# Mutating a Minibinder Against a Bacterial Plasmid Stabilization Protein

The target was a bacterial plasmid stabilization protein.

Target sequence: MIQLVWTHTFARTARRFLKRTPHLRGEFEHTLRQLEEDPSHPKLRLHPLKGKLAGKHAVSLTYSHRIVLILALEDDQIILLDVGTHDQAYR

Starting binder sequence: QKLTAAERKLMDAANKARAKDFFENVDDDLSDDEEIKATAKLFKKQAKGYSDKVIERVMNKFVGFLPGDKFDEFKEAYEKAQ

Folding the sequences together gives this model.
């Protein structure tokens, strides 16, 4: 089973995100659960990022929101880095 | 590198505690310093009974990707936490 590692930055951005969009709390919790169970699940749309974010991945939270992460699957871990809209999450 | 069984157990407990605290307190208005102290306190509670080597390795992964000065701030808060 995959362990999700909550970085300090992720906790800060997730708190800000949920304060601005409290109606997405259920989707946020569900997406994190899906990451723990099967990060390759098609609905997550796991994909590598380019440019400044090379070496990182994103999964879909909603149509317009993403979670940015690092895969450390040799340790059975996913490192959570950021959450927000496409512009905010990919910076 | 794979975590040992003890390290994995502590990491899992610390991550669960952080997630629970986050969802119970999502409306808190914490500064960066307050969040570091709160997180260090949570981690210390879970770390009781583990060796220093296990604690240090898990701590690095639990708060990983912090800038060096933020990691030192976390470690100091951990040492001071009750």
């Amino acid at each position: 089973m995959i362990q999700l590692v909550w970085t300090h930055t992720f906790a800060r951005t997730a708190r800000r995100f949920l304060k601005r969009t409290p109606h997405l709390r259920g989707e946020f919790e569900h997406t994190l659960r899906q990451l723990e169970e099967d990060p390759s699940h098609p609905k997550l749309r796991l994909h590598p990022l380019k440019g400044k974010l090379a070496g990182k991945h994103a999964v879909s939270l909603t149509y317009s929101h993403r979670i940015v992460l690092i895969l450390a699957l040799e340790d059975d871990q996913i490192i959570l880095l950021d959450v927000g809209t496409h512009d905010q999450a990919y910076r | 590198q794979k975590l040992t069984a003890a390290e994995r157990k502590l990491m899992d407990a610390a991550n669960k505690a952080r997630a629970k605290d986050f969802f119970e307190n999502v409306d808190d208005d914490l500064s960066d310093d307050e969040e570091i102290k709160a997180t260090a306190k949570l981690f210390k509670k879970q770390a009781k009974g583990y060796s220093d080597k296990v604690i240090e390795r898990v701590m690095n992964k639990f708060v990983g990707f912090l800038p060096g000065d933020k990691f030192d701030e976390f470690k100091e808060a951990y040492e001071k936490a009750q």

All structures and binding outcomes here were predicted from modeled complexes, not measured.

## Gln1 to Ser and Phe65 to Asn

The binder's Gln1 grazed target Glu74 and Asp75, while its Phe65 rested against target Ile70, Ile79 and Leu81. Predicted binding after both mutations was about the same, so the starting design remained the current lead. Ser1 brushed Asp75, and Asn65 left the hydrophobic patch, only grazing target Thr7. That patch apparently contributed little.

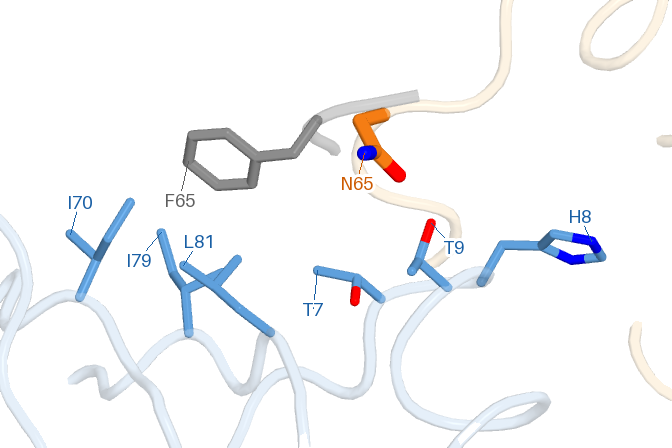
Phe65 to Asn, with the old side chain in gray, the new one in orange and target residues, including Thr7, Ile70, Ile79 and Leu81, in blue. Here and below, any dashes link polar atoms that lie close in one sampled model; the text goes by what most predictions agree on, which may be fewer bonds.

## Ala19 to Trp, Phe62 to Leu and Phe65 to Met

Binder Ala19 lay against target Trp6, Phe62 skimmed target Val5, Trp6 and Thr7, and Phe65 covered the hydrophobic patch. The three substitutions were predicted to be roughly neutral for affinity and were dropped. Trp19 added target Leu32 and Arg33, Leu62 stayed peripheral, and Met65 shifted to Thr7. Losses, including binder Phe23's contacts with target Arg25, may have offset the gains.

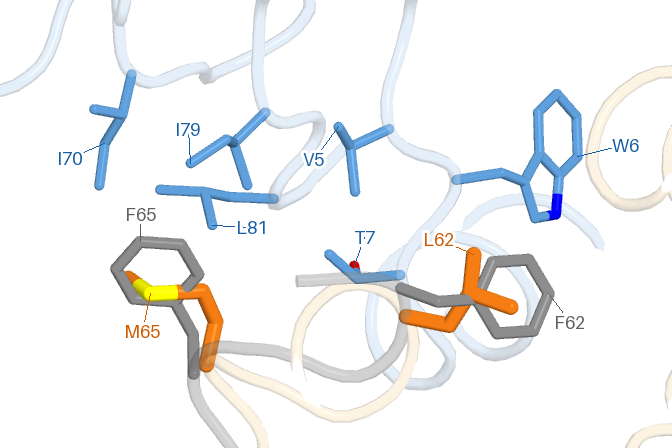
Phe65 to Met and Phe62 to Leu, with target Val5, Trp6, Thr7, Ile70, Ile79 and Leu81.

## Lys70 to Glu

Lys70, in the binder's fourth helix, had no lasting contact with the target. In silico, reversing its charge left affinity essentially unaltered, and the current lead stood. Glu70 formed a salt bridge with target Arg12, but such pairs often gain little when they must compete with water.

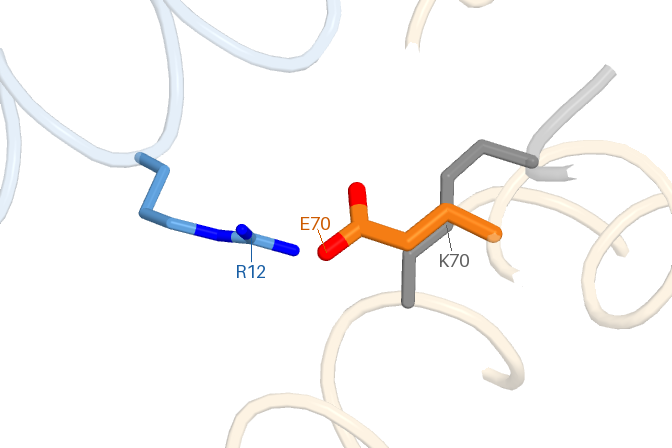
Lys70 to Glu, with target Arg12.

## Asn15 to Ser and Phe62 to Leu

Asn15, in the binder's first helix, hydrogen-bonded to the backbone of target Leu4, while Phe62, in the third, made only glancing contacts. Applied together, these mutations were predicted to benefit binding, and the variant became the current lead. Ser15 bonded to the backbone of target Trp6, and Leu62 formed a backbone-to-backbone hydrogen bond with target His8. Binder Arg18 also reached Thr7 and His8. Smaller side chains may have let the helices settle closer, though neither mutation was tested alone.

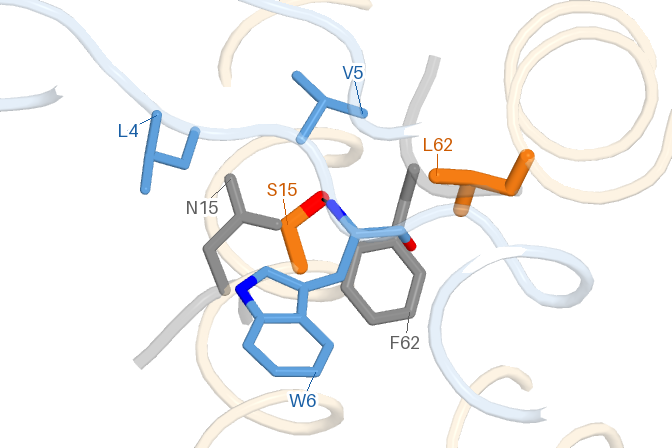
Asn15 to Ser and Phe62 to Leu, with target Leu4, Val5 and Trp6.

## Phe23 to Tyr

Binder Phe23, in the first helix, nestled against target Trp6, Phe28 and Glu29 and shared a backbone hydrogen bond with Arg25. Modeled binding with tyrosine there was practically unchanged, so phenylalanine stayed. Tyr23 kept the packing but lost the hydrogen bond, and its hydroxyl seemed to offer nothing useful.

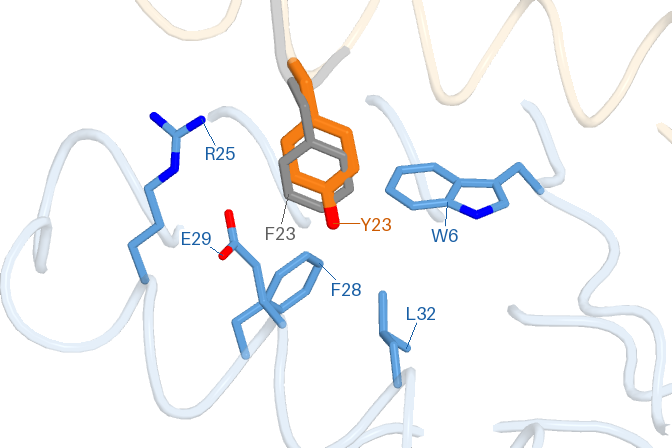
Phe23 to Tyr, with target Trp6, Arg25, Phe28, Glu29 and Leu32.

## Asp12 to Ser and Val63 to Ala

Binder Asp12 lay against target Gln3 and hydrogen-bonded to it, while Val63 grazed target His8. In a word, the prediction for this pair was neutral, and the current lead was retained. Ser12 preserved the hydrogen bond and Ala63 still grazed His8. Binder Arg18 lost its backbone bonds to the target, perhaps offset by a new bond from Ser15 to target Leu4.

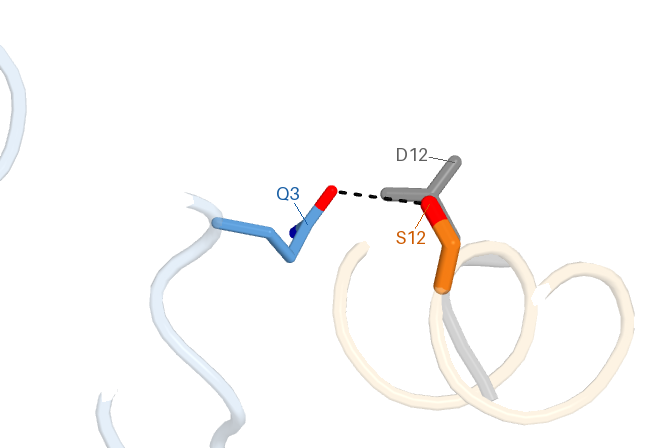
Asp12 to Ser, with target Gln3.

## Phe23 to Trp

This variant enlarged the binder ring that sat against target Trp6, Phe28 and Glu29. Predicted binding after the mutation was stronger, and Trp23 was carried forward. The indole kept those neighbors and also pressed against target Leu18 and Arg25. Its broader face probably filled this site between the target's strand and helices better than either phenylalanine or tyrosine.

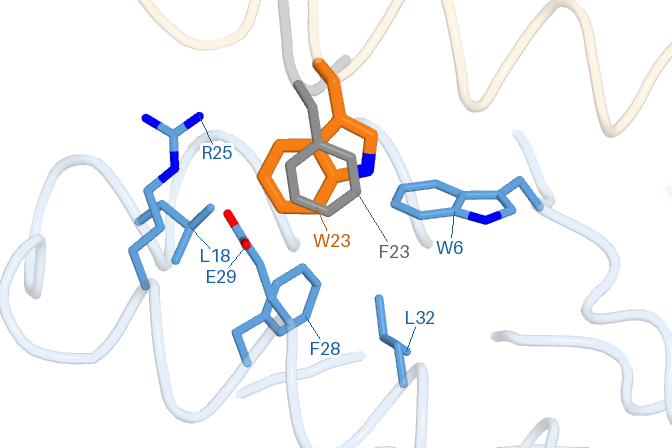
Phe23 to Trp, with target Trp6, Leu18, Arg25, Phe28, Glu29 and Leu32.

## Thr39 to Ser

Thr39, in the binder's second helix, touched target His8 and hydrogen-bonded to it. The serine substitution greatly enhanced predicted affinity, giving a new current lead. Ser39 kept both interactions, while binder Val63 gained backbone hydrogen bonds with target Thr9 and binder Phe74 met His8. Removing a methyl group may have eased crowding around the histidine while preserving the useful hydroxyl.

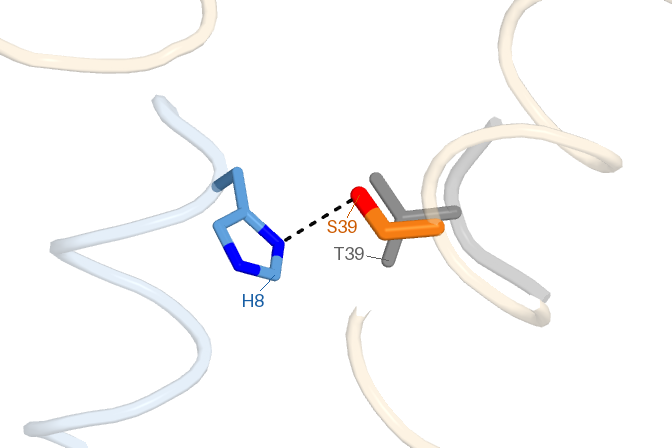
Thr39 to Ser, with target His8.

## Ser15 to Asn, Ala19 to Ile and Val63 to Phe

Binder Ser15 touched target Val5 and bonded to the backbone of Leu4 and Trp6. Ala19 lay against target Trp6, and Val63 made backbone hydrogen bonds with target Thr9. In silico, the three mutations raised affinity, and all entered the current lead. The restored Asn15 kept serine's contacts, Ile19 offered Trp6 a larger hydrophobic surface, and Phe63 traded the Thr9 bonds for packing against His8. Fuller packing may explain the gain, but no single mutation could be credited.

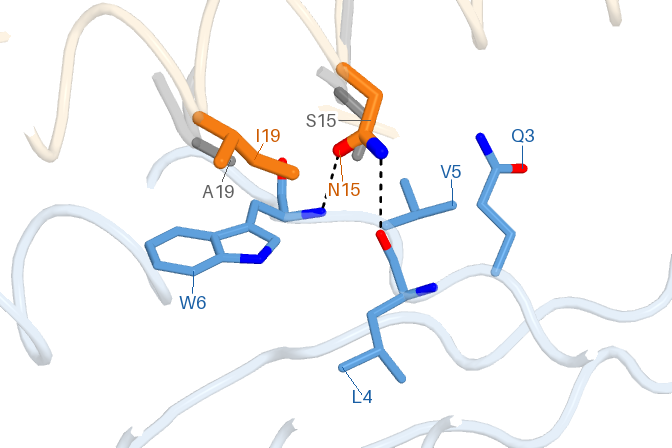
Ser15 to Asn and Ala19 to Ile, with target Gln3, Leu4, Val5 and Trp6.

## Gln1 to Met, Lys45 to Glu and Lys70 to Glu

Binder Gln1 brushed target Asp75, and neither lysine engaged the target consistently. Applied to the current lead, this set was predicted to be neutral and was not kept. Met1 made a backbone hydrogen bond with target Glu74, and Glu45 found no partner. Glu70 paired with target Arg12, as did binder Asp32 and Glu35, again suggesting little reward for charge pairing there.

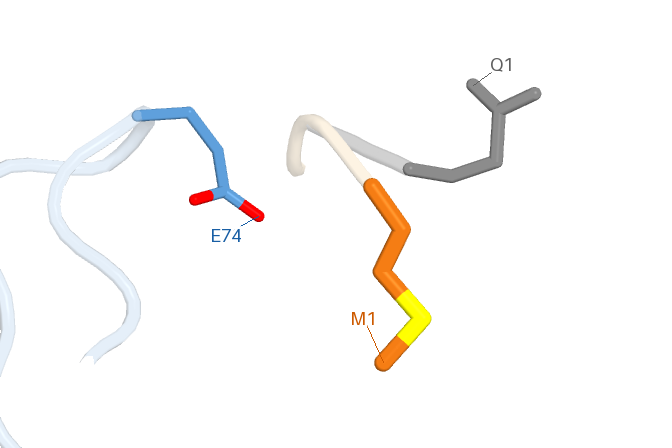
Gln1 to Met, with target Glu74.

## Arg18 to Ile

Arg18, in the binder's first helix, stretched along target Trp6, Thr7 and His8, hydrogen-bonding to the backbone of the first two. With isoleucine in its place, modeled binding was reduced, so arginine stayed. Ile18 only skimmed Trp6. Its branched, nonpolar side chain could not donate hydrogen bonds, and little elsewhere appeared to compensate.

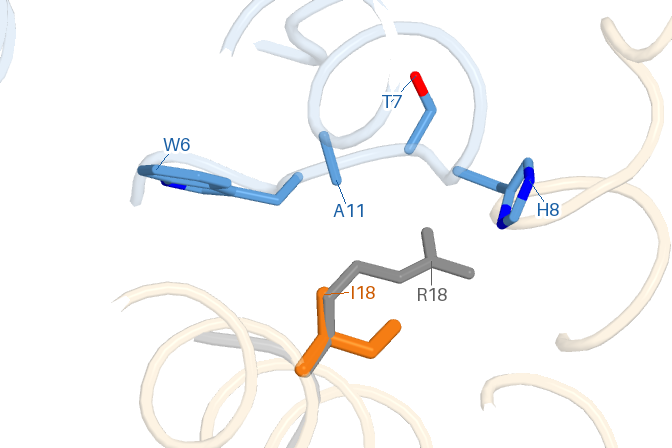
Arg18 to Ile, with target Trp6, Thr7, His8 and Ala11.

## Asp12 to Asn

Binder Asp12 hydrogen-bonded to target Gln3. The computed effect of asparagine there could be summed up as neutral, and the current lead stood. Asn12 kept the bond, as serine had, suggesting that the position needed no charge.

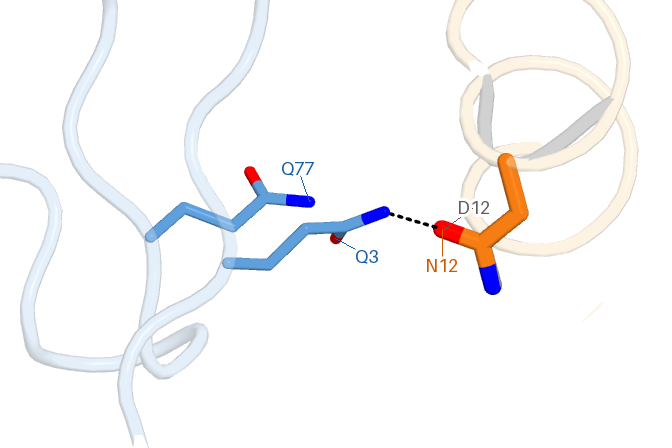
Asp12 to Asn, with target Gln3 and Gln77.

## Asp28 to Ala

Asp28, in the loop after the binder's first helix, made a backbone hydrogen bond with target Lys19. Predicted binding after the mutation was much the same, and it was not adopted. Ala28 retained the bond, which evidently did not depend on the carboxylate.

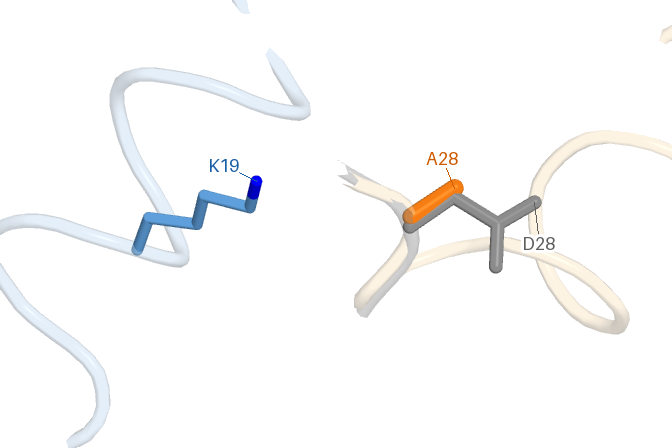
Asp28 to Ala, with target Lys19.

## Arg18 to Ala, Asp32 to Ala and Ile36 to Met

Binder Arg18 engaged target Trp6, Thr7 and His8, Asp32 formed a salt bridge with target Arg16, and Ile36 grazed His8. Together the substitutions were about neutral for predicted affinity, leaving the current lead in place. Ala18 still touched Trp6, while Ala32 and Met36 had no stable partners. Binder Asp21 newly contacted and hydrogen-bonded to His8, possibly making up for the arginine in a way not seen with Ile18.

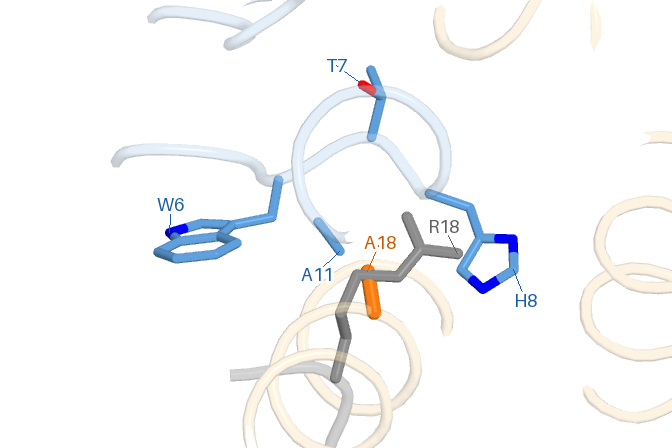
Arg18 to Ala, with target Trp6, Thr7, His8 and Ala11.

## Arg18 to Glu, Asp32 to Glu and Glu35 to Asn

Binder Arg18 bonded to the target backbone, while Asp32 and Glu35 in the second helix paired with target Arg16 and Arg15, respectively. In silico, these mutations lowered affinity sharply, and they were discarded. Glu18 merely brushed target His8 and Ala11, Glu32 switched to target Arg12, and Asn35 touched Arg15 without a salt bridge. Uncompensated loss of Arg18's bonds, loss of Glu35's charge, or both could have been responsible.

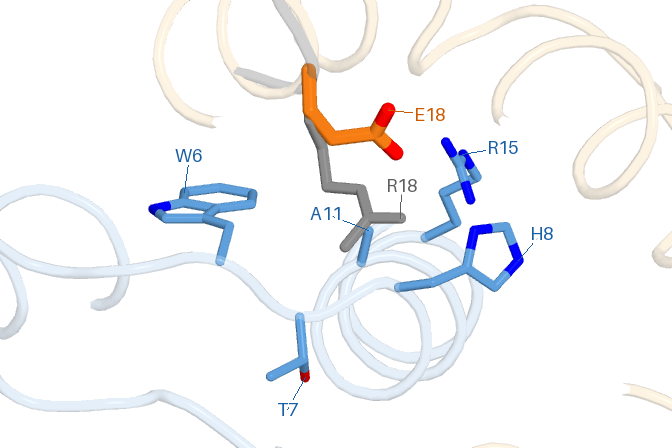
Arg18 to Glu, with target Trp6, Thr7, His8, Ala11 and Arg15.

## Leu3 to Tyr and Glu35 to Thr

Leu3, near the binder's N-terminus, lay against target Asp75 and shared a backbone hydrogen bond with it, while Glu35 paired with target Arg15. Applied to this binder, the two mutations were predicted to be highly detrimental, and the current lead stood. Tyr3 only grazed Asp75, and Thr35 scarcely reached His8 and Arg15. Both variants that removed Glu35 fared much worse, implicating its salt bridge, although each carried other mutations.

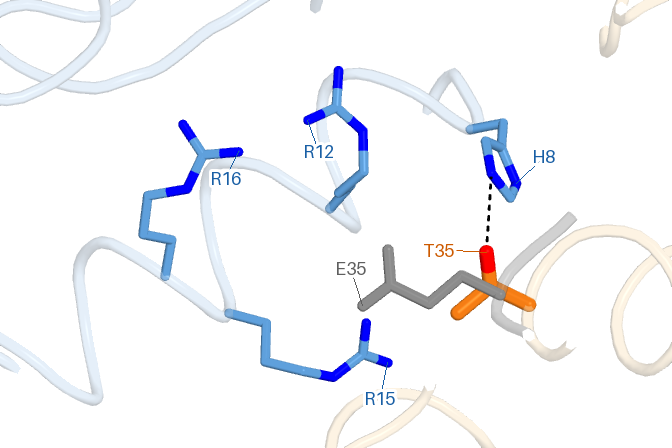
Glu35 to Thr, with target His8, Arg12, Arg15 and Arg16.

## Arg18 to Tyr and Phe22 to Tyr

Binder Arg18 ran along target Trp6, Thr7 and His8, and one helical turn away Phe22 sat among target Trp6, Ala11, Ala14, Arg15 and Leu18. Predicted binding with both tyrosines was greatly reduced, and the variant was set aside. The complex could not be modeled reliably, so contacts offered no explanation. A bulky ring at position 18 or a hydroxyl in Phe22's largely nonpolar pocket might have disrupted the fit.

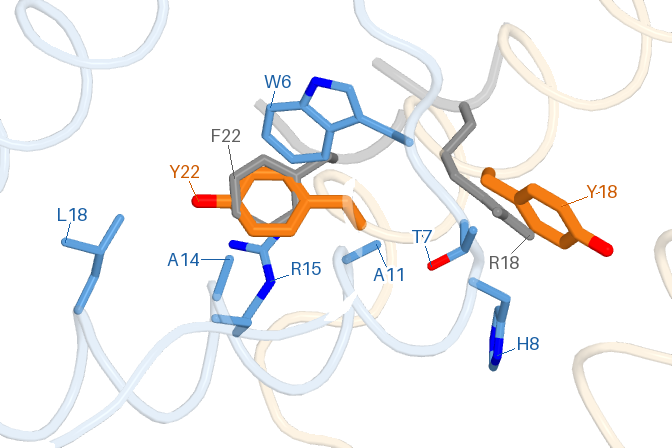
Phe22 to Tyr and Arg18 to Tyr, with target Trp6, Thr7, His8, Ala11, Ala14, Arg15 and Leu18.

## The final design and the target's preferences

The best design overall carried Ala19 to Ile, Phe23 to Trp, Thr39 to Ser, Phe62 to Leu and Val63 to Phe, with Asn15 restored. It was predicted to bind far better than the starting design, through a confidently modeled interface.

Final binder sequence: QKLTAAERKLMDAANKARIKDFWENVDDDLSDDEEIKASAKLFKKQAKGYSDKVIERVMNKLFGFLPGDKFDEFKEAYEKAQ

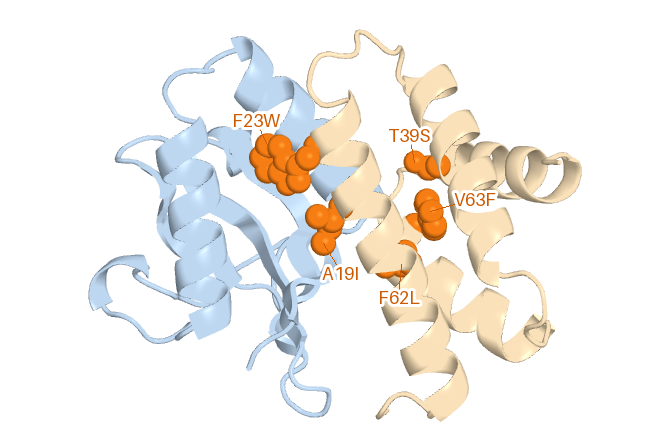
The final complex, with the target in pale blue, the binder in pale orange and side chains that differ from the start as orange spheres.

The predictions favored hydrophobic packing around target Trp6, supplied by binder Ile19, Phe22 and especially the large Trp23. They also favored hydrogen bonds to the target backbone at Leu4, Trp6 and Thr7, made by Asn or Ser at binder position 15 and by Arg18. Around target His8, the preferred arrangement was a small hydroxyl side chain at binder position 39, with hydrophobic Leu62 and Phe63 nearby. An acidic residue at position 35, facing target Arg15, appeared worth keeping.

Binder positions 1, 12, 28, 65 and 70 tolerated the changes tried, and extra salt bridges to target Arg12 brought no predicted gain. The models argued against threonine at position 39 and against replacing Arg18 without compensating contacts. Glu18, tyrosine at positions 3, 18 or 22, and uncharged residues at position 35 also warranted caution, although their predicted penalties appeared only in combinations.